This site on bacterial GMP synthase-2 (glutamine-hydrolyzing) poses a mixed chemical problem. Its helices and loops offer small nonpolar side chains, largely alanine and proline, interspersed with charged arginine and aspartate. A binder has to cover such a surface without stranding polar groups away from water.

Target sequence: MNILVFQHLAVEHPGTLRDLWAAAGHRLTTVELDAGAPIPPLDGFDLMVAMGGPQDLWQKDELPWMRAELAAIRAWVADLGRPYLGICLGHQLLAEALGGRVGPMAAPEVGLCEVRRSAAGAADPIFGALPERLQTFQWHGAEITTLPEGAVVLAENAACGAQAIRWGRHAWGMQFHIEITETTVADWQEIPAYAESLRRALGEARAAGLAAEVAPHLDAFRATATRMNAALARAMAG

Starting 74-residue minibinder: MRRFITKEDALEIARSPDPLEELARRYPGLDEAVAGMQFLGYLYDRIDRDPRAREAILEYFRTGDFSRVLEVLA

The predicted pose of the binder on its target:
Amino acid sequence: MNILVFQHLAVEHPGTLRDLWAAAGHRLTTVELDAGAPIPPLDGFDLMVAMGGPQDLWQKDELPWMRAELAAIRAWVADLGRPYLGICLGHQLLAEALGGRVGPMAAPEVGLCEVRRSAAGAADPIFGALPERLQTFQWHGAEITTLPEGAVVLAENAACGAQAIRWGRHAWGMQFHIEITETTVADWQEIPAYAESLRRALGEARAAGLAAEVAPHLDAFRATATRMNAALARAMAG
Amino acid sequence: MRRFITKEDALEIARSPDPLEELARRYPGLDEAVAGMQFLGYLYDRIDRDPRAREAILEYFRTGDFSRVLEVLA
């Protein structure tokens, strides 16, 4: 497969998914939008992926590249009917591109959090292959506040009602992370806005210990990412 | 060396007799693909109400040619 990846921060890359795609012989084209890279013509790609980042959707009025990214996602998903996977900011970009809305949370969700698969998630090609209750890694202060028409909620928890969505039959978004690796928490703590959000959400002691708290879960996250990737590949083949 | 084309400049460039020459004059050294993406970003505000905007955006993503984006933006 030829995979187009939108990144918004160098250290917020596809993690375990990138490793799985490389091992399968897929070709990745990464567009670092925050660094000013242009979005290429879309016809040569099979899957569009949008990663997380420190930006918020309300910055689209000040970031022309974010408007261009929204246009690309809308063209890809709604007009071309092509497969999409969005994580964190990429999940929110999917909703916004298709007529939904994204807004700030009263309190951020950061750290190890469980999400629960919905009834629609149980019937979904990807989320039906995952456990009913799923341990995830969270690092977000915004959420989908209005679902776009054509979307269904696949997972939720008390902090966020739209932890995962599908639009149509071919576009998936998830607010949470399961793609992270052993370096992710440390890399993200070097980002000033992420470090501040973490300390505010967890307090200084919990924030300092977060990498150690996450480390025992990395094998389970890799297993989840592996199952999710296999299910996505089957859904794209059918 | 400016990296972002303002909305005002984008409209003025699109309306000029030679938009590519005007782009190069106002934003020397800016890559045309990067500029094209920014022009497309300003056209995105019309995508729901102007079928020409939607068509121009799809043409850009198919070909990389933003001449239609400039025509509709003007």
């Amino acid at each position: 497969m030829n995979i187009l990846v939108f990144q918004h921060l160098a250290v917020e890359h596809p993690g375990t998914l990138r490793d799985l795609w490389a091992a399968a012989g897929h070709r990745l084209t990464t567009v670092e939008l925050d660094a000013g890279a242009p979005i290429p013509p879309l016809d040569g790609f099979d899957l569009m992926v949008a990663m997380g980042g420190p930006q918020d959707l309300w910055q689209k009025d000040e970031l022309p590249w974010m408007r261009a990214e929204l246009a690309a996602i809308r063209a890809w998903v709604a007009d071309l009917g092509r497969p999409y996977l969005g994580i964190c900011l990429g999940h929110q970009l999917l909703a916004e591109a298709l007529g939904g809305r994204v807004g700030p949370m009263a309190a951020p969700e950061v750290g190890l959090c469980e999400v629960r698969r919905s009834a629609a998630g149980a019937a979904d090609p990807i989320f039906g292959a995952l456990p009913e209750r799923l341990q995830t890694f969270q690092w977000h202060g915004a959420e989908i506040t209005t679902l776009p028409e054509g979307a269904v909620v696949l997972a939720e928890n008390a902090a966020c009602g739209a932890q995962a969505i599908r639009w149509g039959r071919h576009a998936w978004g998830m607010q949470f992370h399961i793609e992270i690796t052993e370096t992710t928490v440390a890399d993200w703590q070097e980002i000033p806005a992420y470090a501040e959000s973490l300390r505010r959400a967890l307090g200084e002691a919990r924030a300092a210990g977060l990498a150690a708290e996450v480390a025992p879960h990395l094998d389970a996250f890799r297993a989840t990412a592996t199952r999710m990737n296999a299910a996505l590949a089957r859904a794209m083949a059918g | 060396m400016r990296r972002f084309i303002t909305k005002e400049d984008a409209l003025e460039i699109a309306r000029s007799p030679d938009p590519l020459e005007e782009l190069a004059r106002r934003y020397p050294g800016l890559d045309e693909a990067v500029a094209g993406m920014q022009f497309l970003g300003y056209l995105y505000d019309r995508i729901d109400r102007d079928p020409r905007a939607r068509e121009a955006i799809l043409e850009y993503f198919r070909t990389g040619d933003f001449s239609r984006v400039l025509e509709v933006l003007a």

All structures and effects on binding here are computed, not measured, and reflect how a model judges each predicted interface.

## Variant 1: R54P

Binder Arg54, in helix 4, forms a salt bridge with target Asp79. Substituting proline is predicted to impair binding. Pro54 has no stable target contact, and proline, lacking a backbone NH, may disturb the helix.

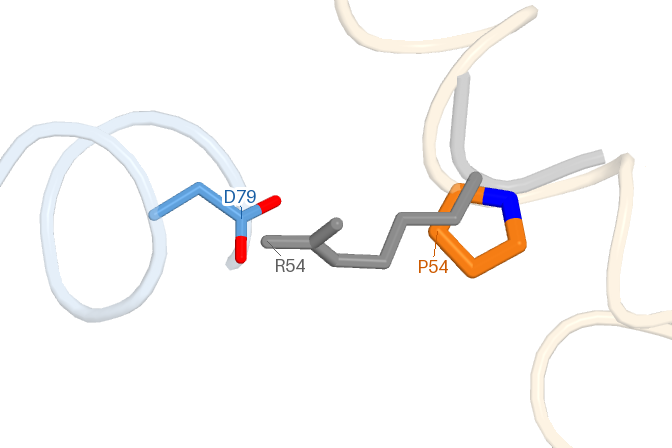
R54P, with the old side chain gray, the new one orange and target Asp79 blue. The close-ups each come from a single predicted structure, whose polar contacts are dashed; a bond that most other predictions lack is treated as absent in the text.

## Variant 2: L40W

In binder helix 3, Leu40 rests against target Ala68. The tryptophan variant ranks worse than the start. Trp40 also reaches target Ile39, Ala71 and Ala72, but binder Phe61 loses contact with Ile39, suggesting crowding.

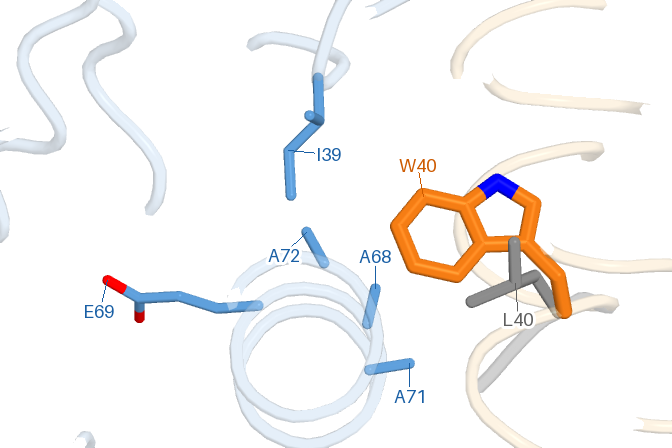
L40W beside target Ile39, Ala68, Ala71 and Ala72.

## Variant 3: L58A

Binder Leu58, in helix 4, lies against target Ala75 and Asp79. With alanine here, the design ranks far worse. Both contacts vanish, as does binder Arg54's salt bridge, so leucine probably helps seat this helix.

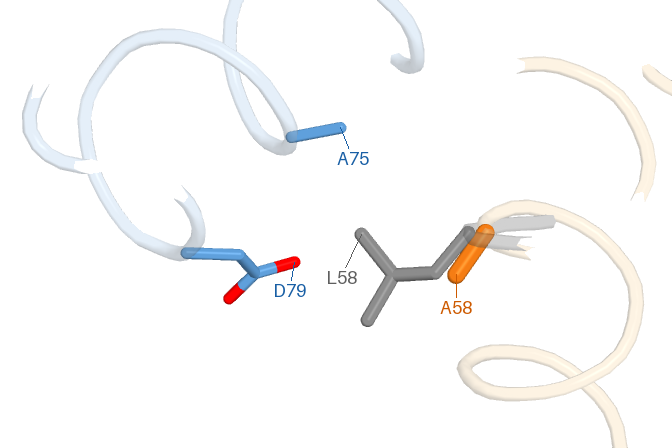
L58A with target Ala75 and Asp79.

## Variant 4: V34W

Val34, in binder helix 3, touches Pro38 in a target loop. Tryptophan is predicted to impair binding. It trades Pro38 for target Gly36, Ala37 and Trp65, perhaps because the ring cannot fit where valine sits.

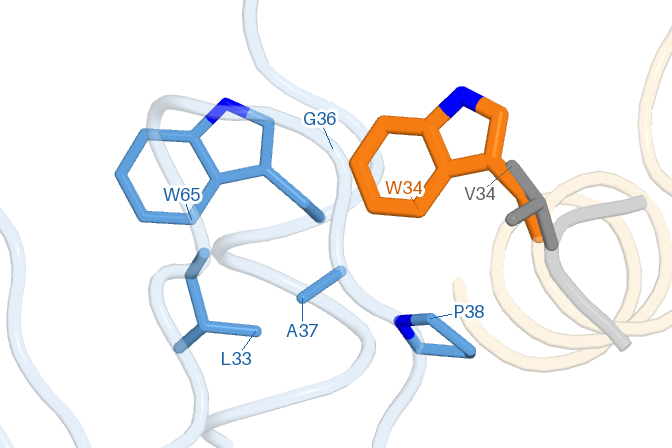
V34W near target Gly36, Ala37, Pro38 and Trp65.

## Variant 5: V34R and F61L

Binder Val34 meets target Pro38, while Phe61, in binder helix 4, nestles among target Ile39, Leu42, Ala71 and Ala72. The double substitution ranks worse. Arg34 adds hydrogen bonds to the target backbone at Ala35 and Gly36, but Leu61 loses Ile39 and Ala71. Lost packing may outweigh the new bonds, though this variant cannot separate the effects.

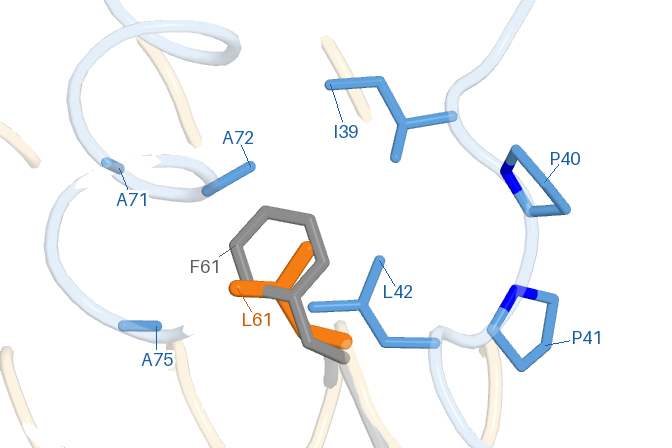
F61L among target Ile39, Leu42, Ala71 and Ala72.

## Variant 6: R62D

Arg62, in binder helix 4, only grazes target Pro41 and Asp43. Reversing its charge leaves predicted binding essentially unchanged. Asp62 is equally peripheral, which may explain the tolerance. The start remains the best design so far.

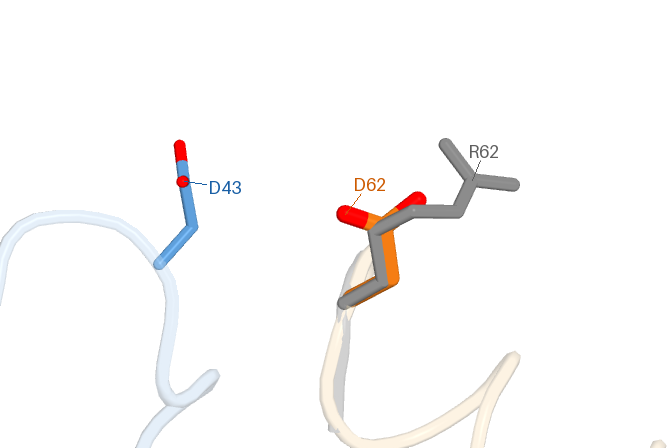
R62D near target Asp43.

## Variant 7: Y44F

Binder Tyr44, in helix 3, covers target Leu70 and Ala71. Removing its hydroxyl is predicted to improve binding, and Y44F is carried forward. Phe44 keeps those contacts and adds target Arg74. A wholly nonpolar ring is probably easier to bury here.

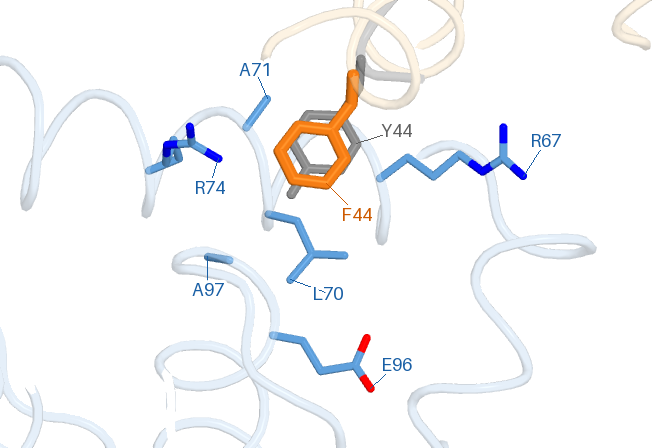
Y44F against target Leu70, Ala71 and Arg74.

## Variant 8: F4D and I47S

Phe4, in a binder loop, touches target Pro64 and Trp65, and Ile47, in binder helix 3, leans on target Arg74. The pair ranks better than the Y44F design, and both substitutions are kept. Asp4 retains only Pro64, while Ser47 hydrogen-bonds to Arg74. A polar partner may suit that arginine, but neither substitution can be credited alone.

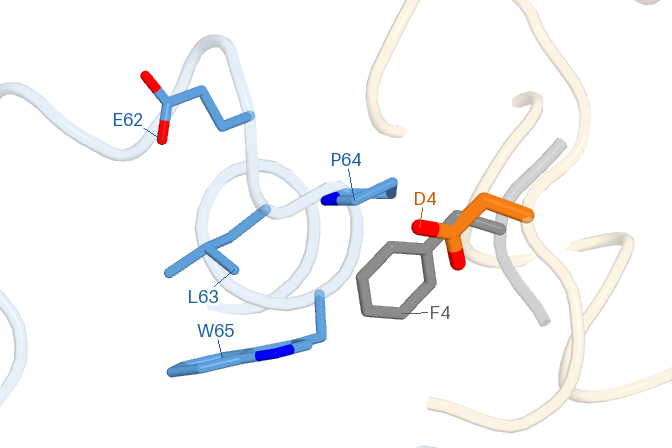
F4D beside target Pro64 and Trp65.

## Variant 9: I57Y

Binder Ile57, in helix 4, makes only glancing contact with target Ala71 and Arg74. Tyrosine ranks worse than the best design so far. It touches target Ala75 and hydrogen-bonds to Asp79, but binder Arg54 and Leu58 lose contact with target Arg74 and Leu80, respectively. The ring may displace its neighbors.

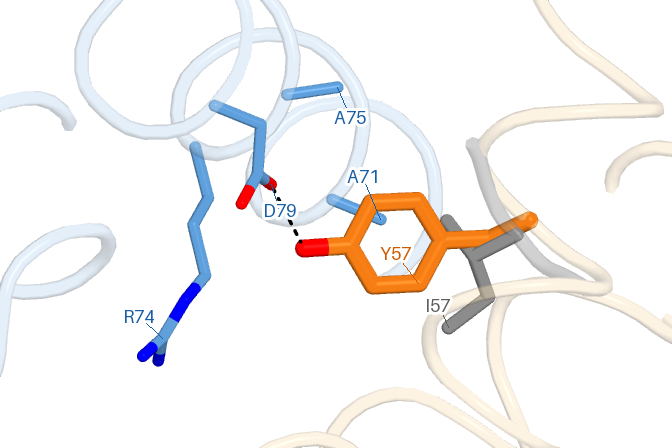
I57Y with target Ala71, Arg74, Ala75 and Asp79.

## Variant 10: D31I

Asp31, in a binder loop, scarcely reaches target Pro38. Isoleucine is predicted to impair binding. Ile31 finds no lasting partner, and contacts shift elsewhere, with binder Asp48 losing its salt bridge to target Arg74. Local contacts do not explain the result.

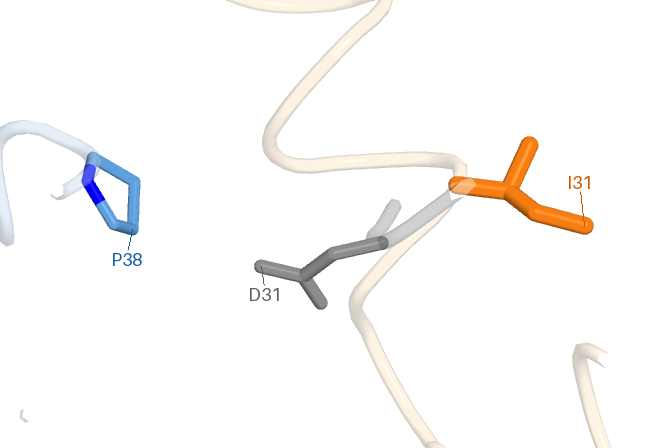
D31I near target Pro38.

## Variant 11: L40A

Binder Leu40 contacts target Ala68. Trimming it to alanine ranks better, giving a new best design so far. Ala40 has no persistent target contact, but binder Phe44 now reaches target Ala97, and binder Arg62 forms a salt bridge with target Asp43. Together with L40W, this suggests that less bulk here lets the surrounding interface settle.

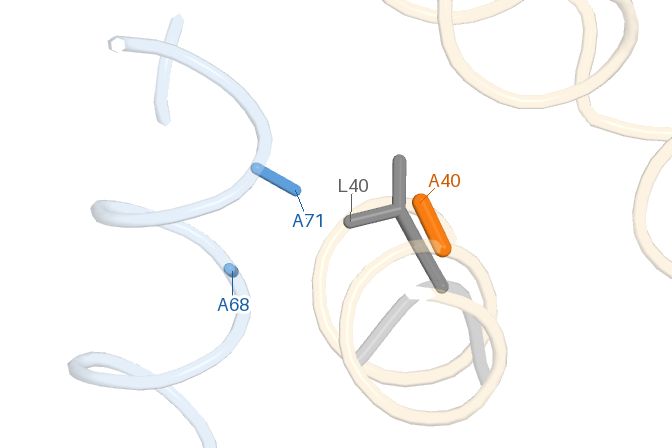
L40A opposite target Ala68 and Ala71.

## Variant 12: F61K

Binder Phe61 occupies the patch formed by target Ile39, Leu42, Ala71 and Ala72. The lysine variant ranks far worse. Its placement on the target is too uncertain to assign contacts. Burying a charge among these nonpolar residues would probably be costly.

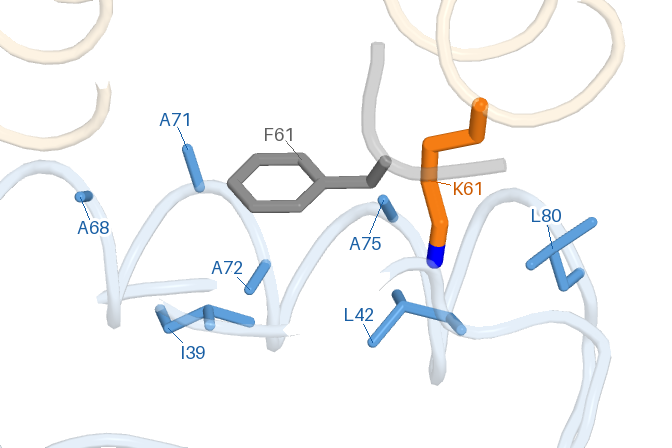
F61K, laid onto the earlier design's pose, with target Ile39, Leu42, Ala71 and Ala72.

## Variant 13: D4M and M37W

Binder Asp4 touches target Pro64, and Met37, in binder helix 3, spans target Pro38, Ile39, Trp65 and Ala68. Together, the substitutions are predicted to impair binding. Met4 loses Pro64, and Trp37 exchanges Ile39 for target Gly36. Either change could loosen the fit.

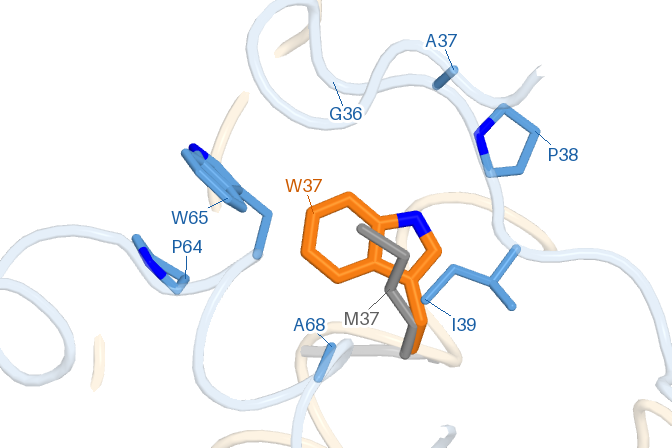
M37W among target Gly36, Pro38, Ile39, Trp65 and Ala68.

## Variant 14: F61L

Besides its nonpolar contacts, binder Phe61 shares a backbone hydrogen bond with target Leu42. Leucine alone is predicted to impair binding greatly. That bond survives, but contacts with target Ile39 and Ala71 disappear, as in variant 5. Nonpolar character seems insufficient without the ring's reach.

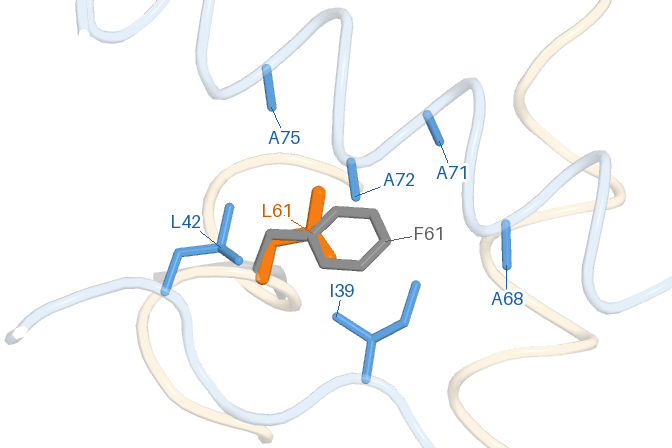
F61L with target Ile39, Leu42, Ala71 and Ala72.

## Variant 15: R54A

Binder Arg54 pairs with target Asp79 while lying against the like-charged target Arg74. Alanine ranks about the same and is not kept. Ala54 merely brushes Asp79, so lost attraction may be offset by relieved repulsion. Although the background differs, this suggests that R54P suffers mainly from proline's backbone effects.

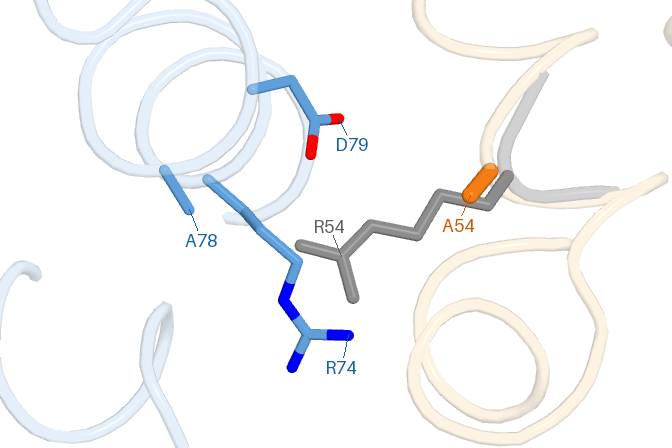
R54A near target Arg74, Ala78 and Asp79.

## Variant 16: F44V

Binder Phe44 stretches across target Leu70, Ala71, Arg74 and Ala97. Replacing it with valine ranks worse. Val44 retains only Ala71 and is probably too short to cover this surface.

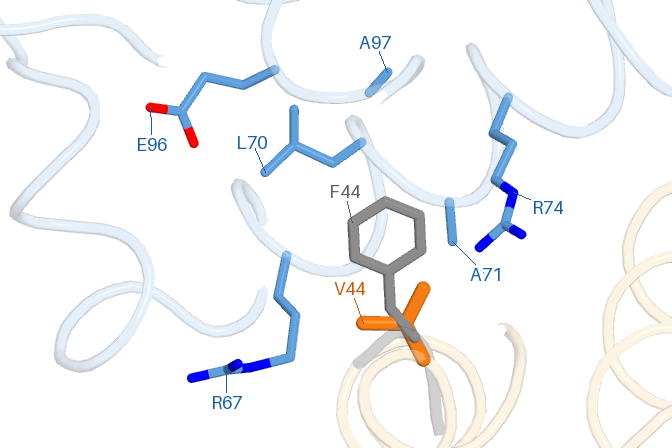
F44V facing target Leu70, Ala71, Arg74 and Ala97.

## The resulting design

The best design overall is variant 11, carrying F4D, L40A, Y44F and I47S. It ranks far better than the start, and its interface is confidently predicted.

Final sequence: MRRDITKEDALEIARSPDPLEELARRYPGLDEAVAGMQFAGYLFDRSDRDPRAREAILEYFRTGDFSRVLEVLA

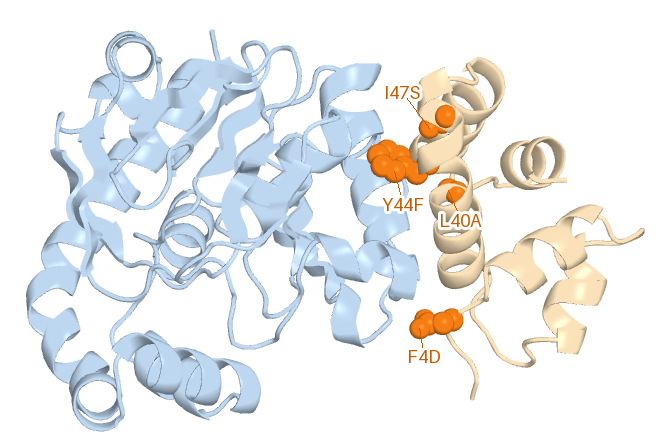
The final complex, with the target pale blue, the binder pale orange and side chains that differ from the start as orange spheres.

## What the target wants

The predictions favor a nonpolar core on binder helices 3 and 4: phenylalanine at 61 to span target Ile39, Leu42, Ala71 and Ala72, leucine at 58 beside target Asp79 and Leu80, and phenylalanine at 44 over target Leu70 and Ala71. Binder position 40 does best small, and valine suits 34. Binder Met37 also sits in this core, though its contribution is not isolated.

Around the core, binder Asp45 pairs with target Arg67, and binder Ser47 and Asp48 with target Arg74. The support for binder Ser47 and Asp4 applies only to the pair, and the arginines at binder positions 54 and 62 appear replaceable in the designs where they are varied.

The predictions disfavor lysine or leucine at binder position 61, shortened side chains at 44 and 58, proline at 54 and isoleucine at 31. They also disfavor large aromatics at 34, 40 and 57, where new contacts come at the expense of existing ones.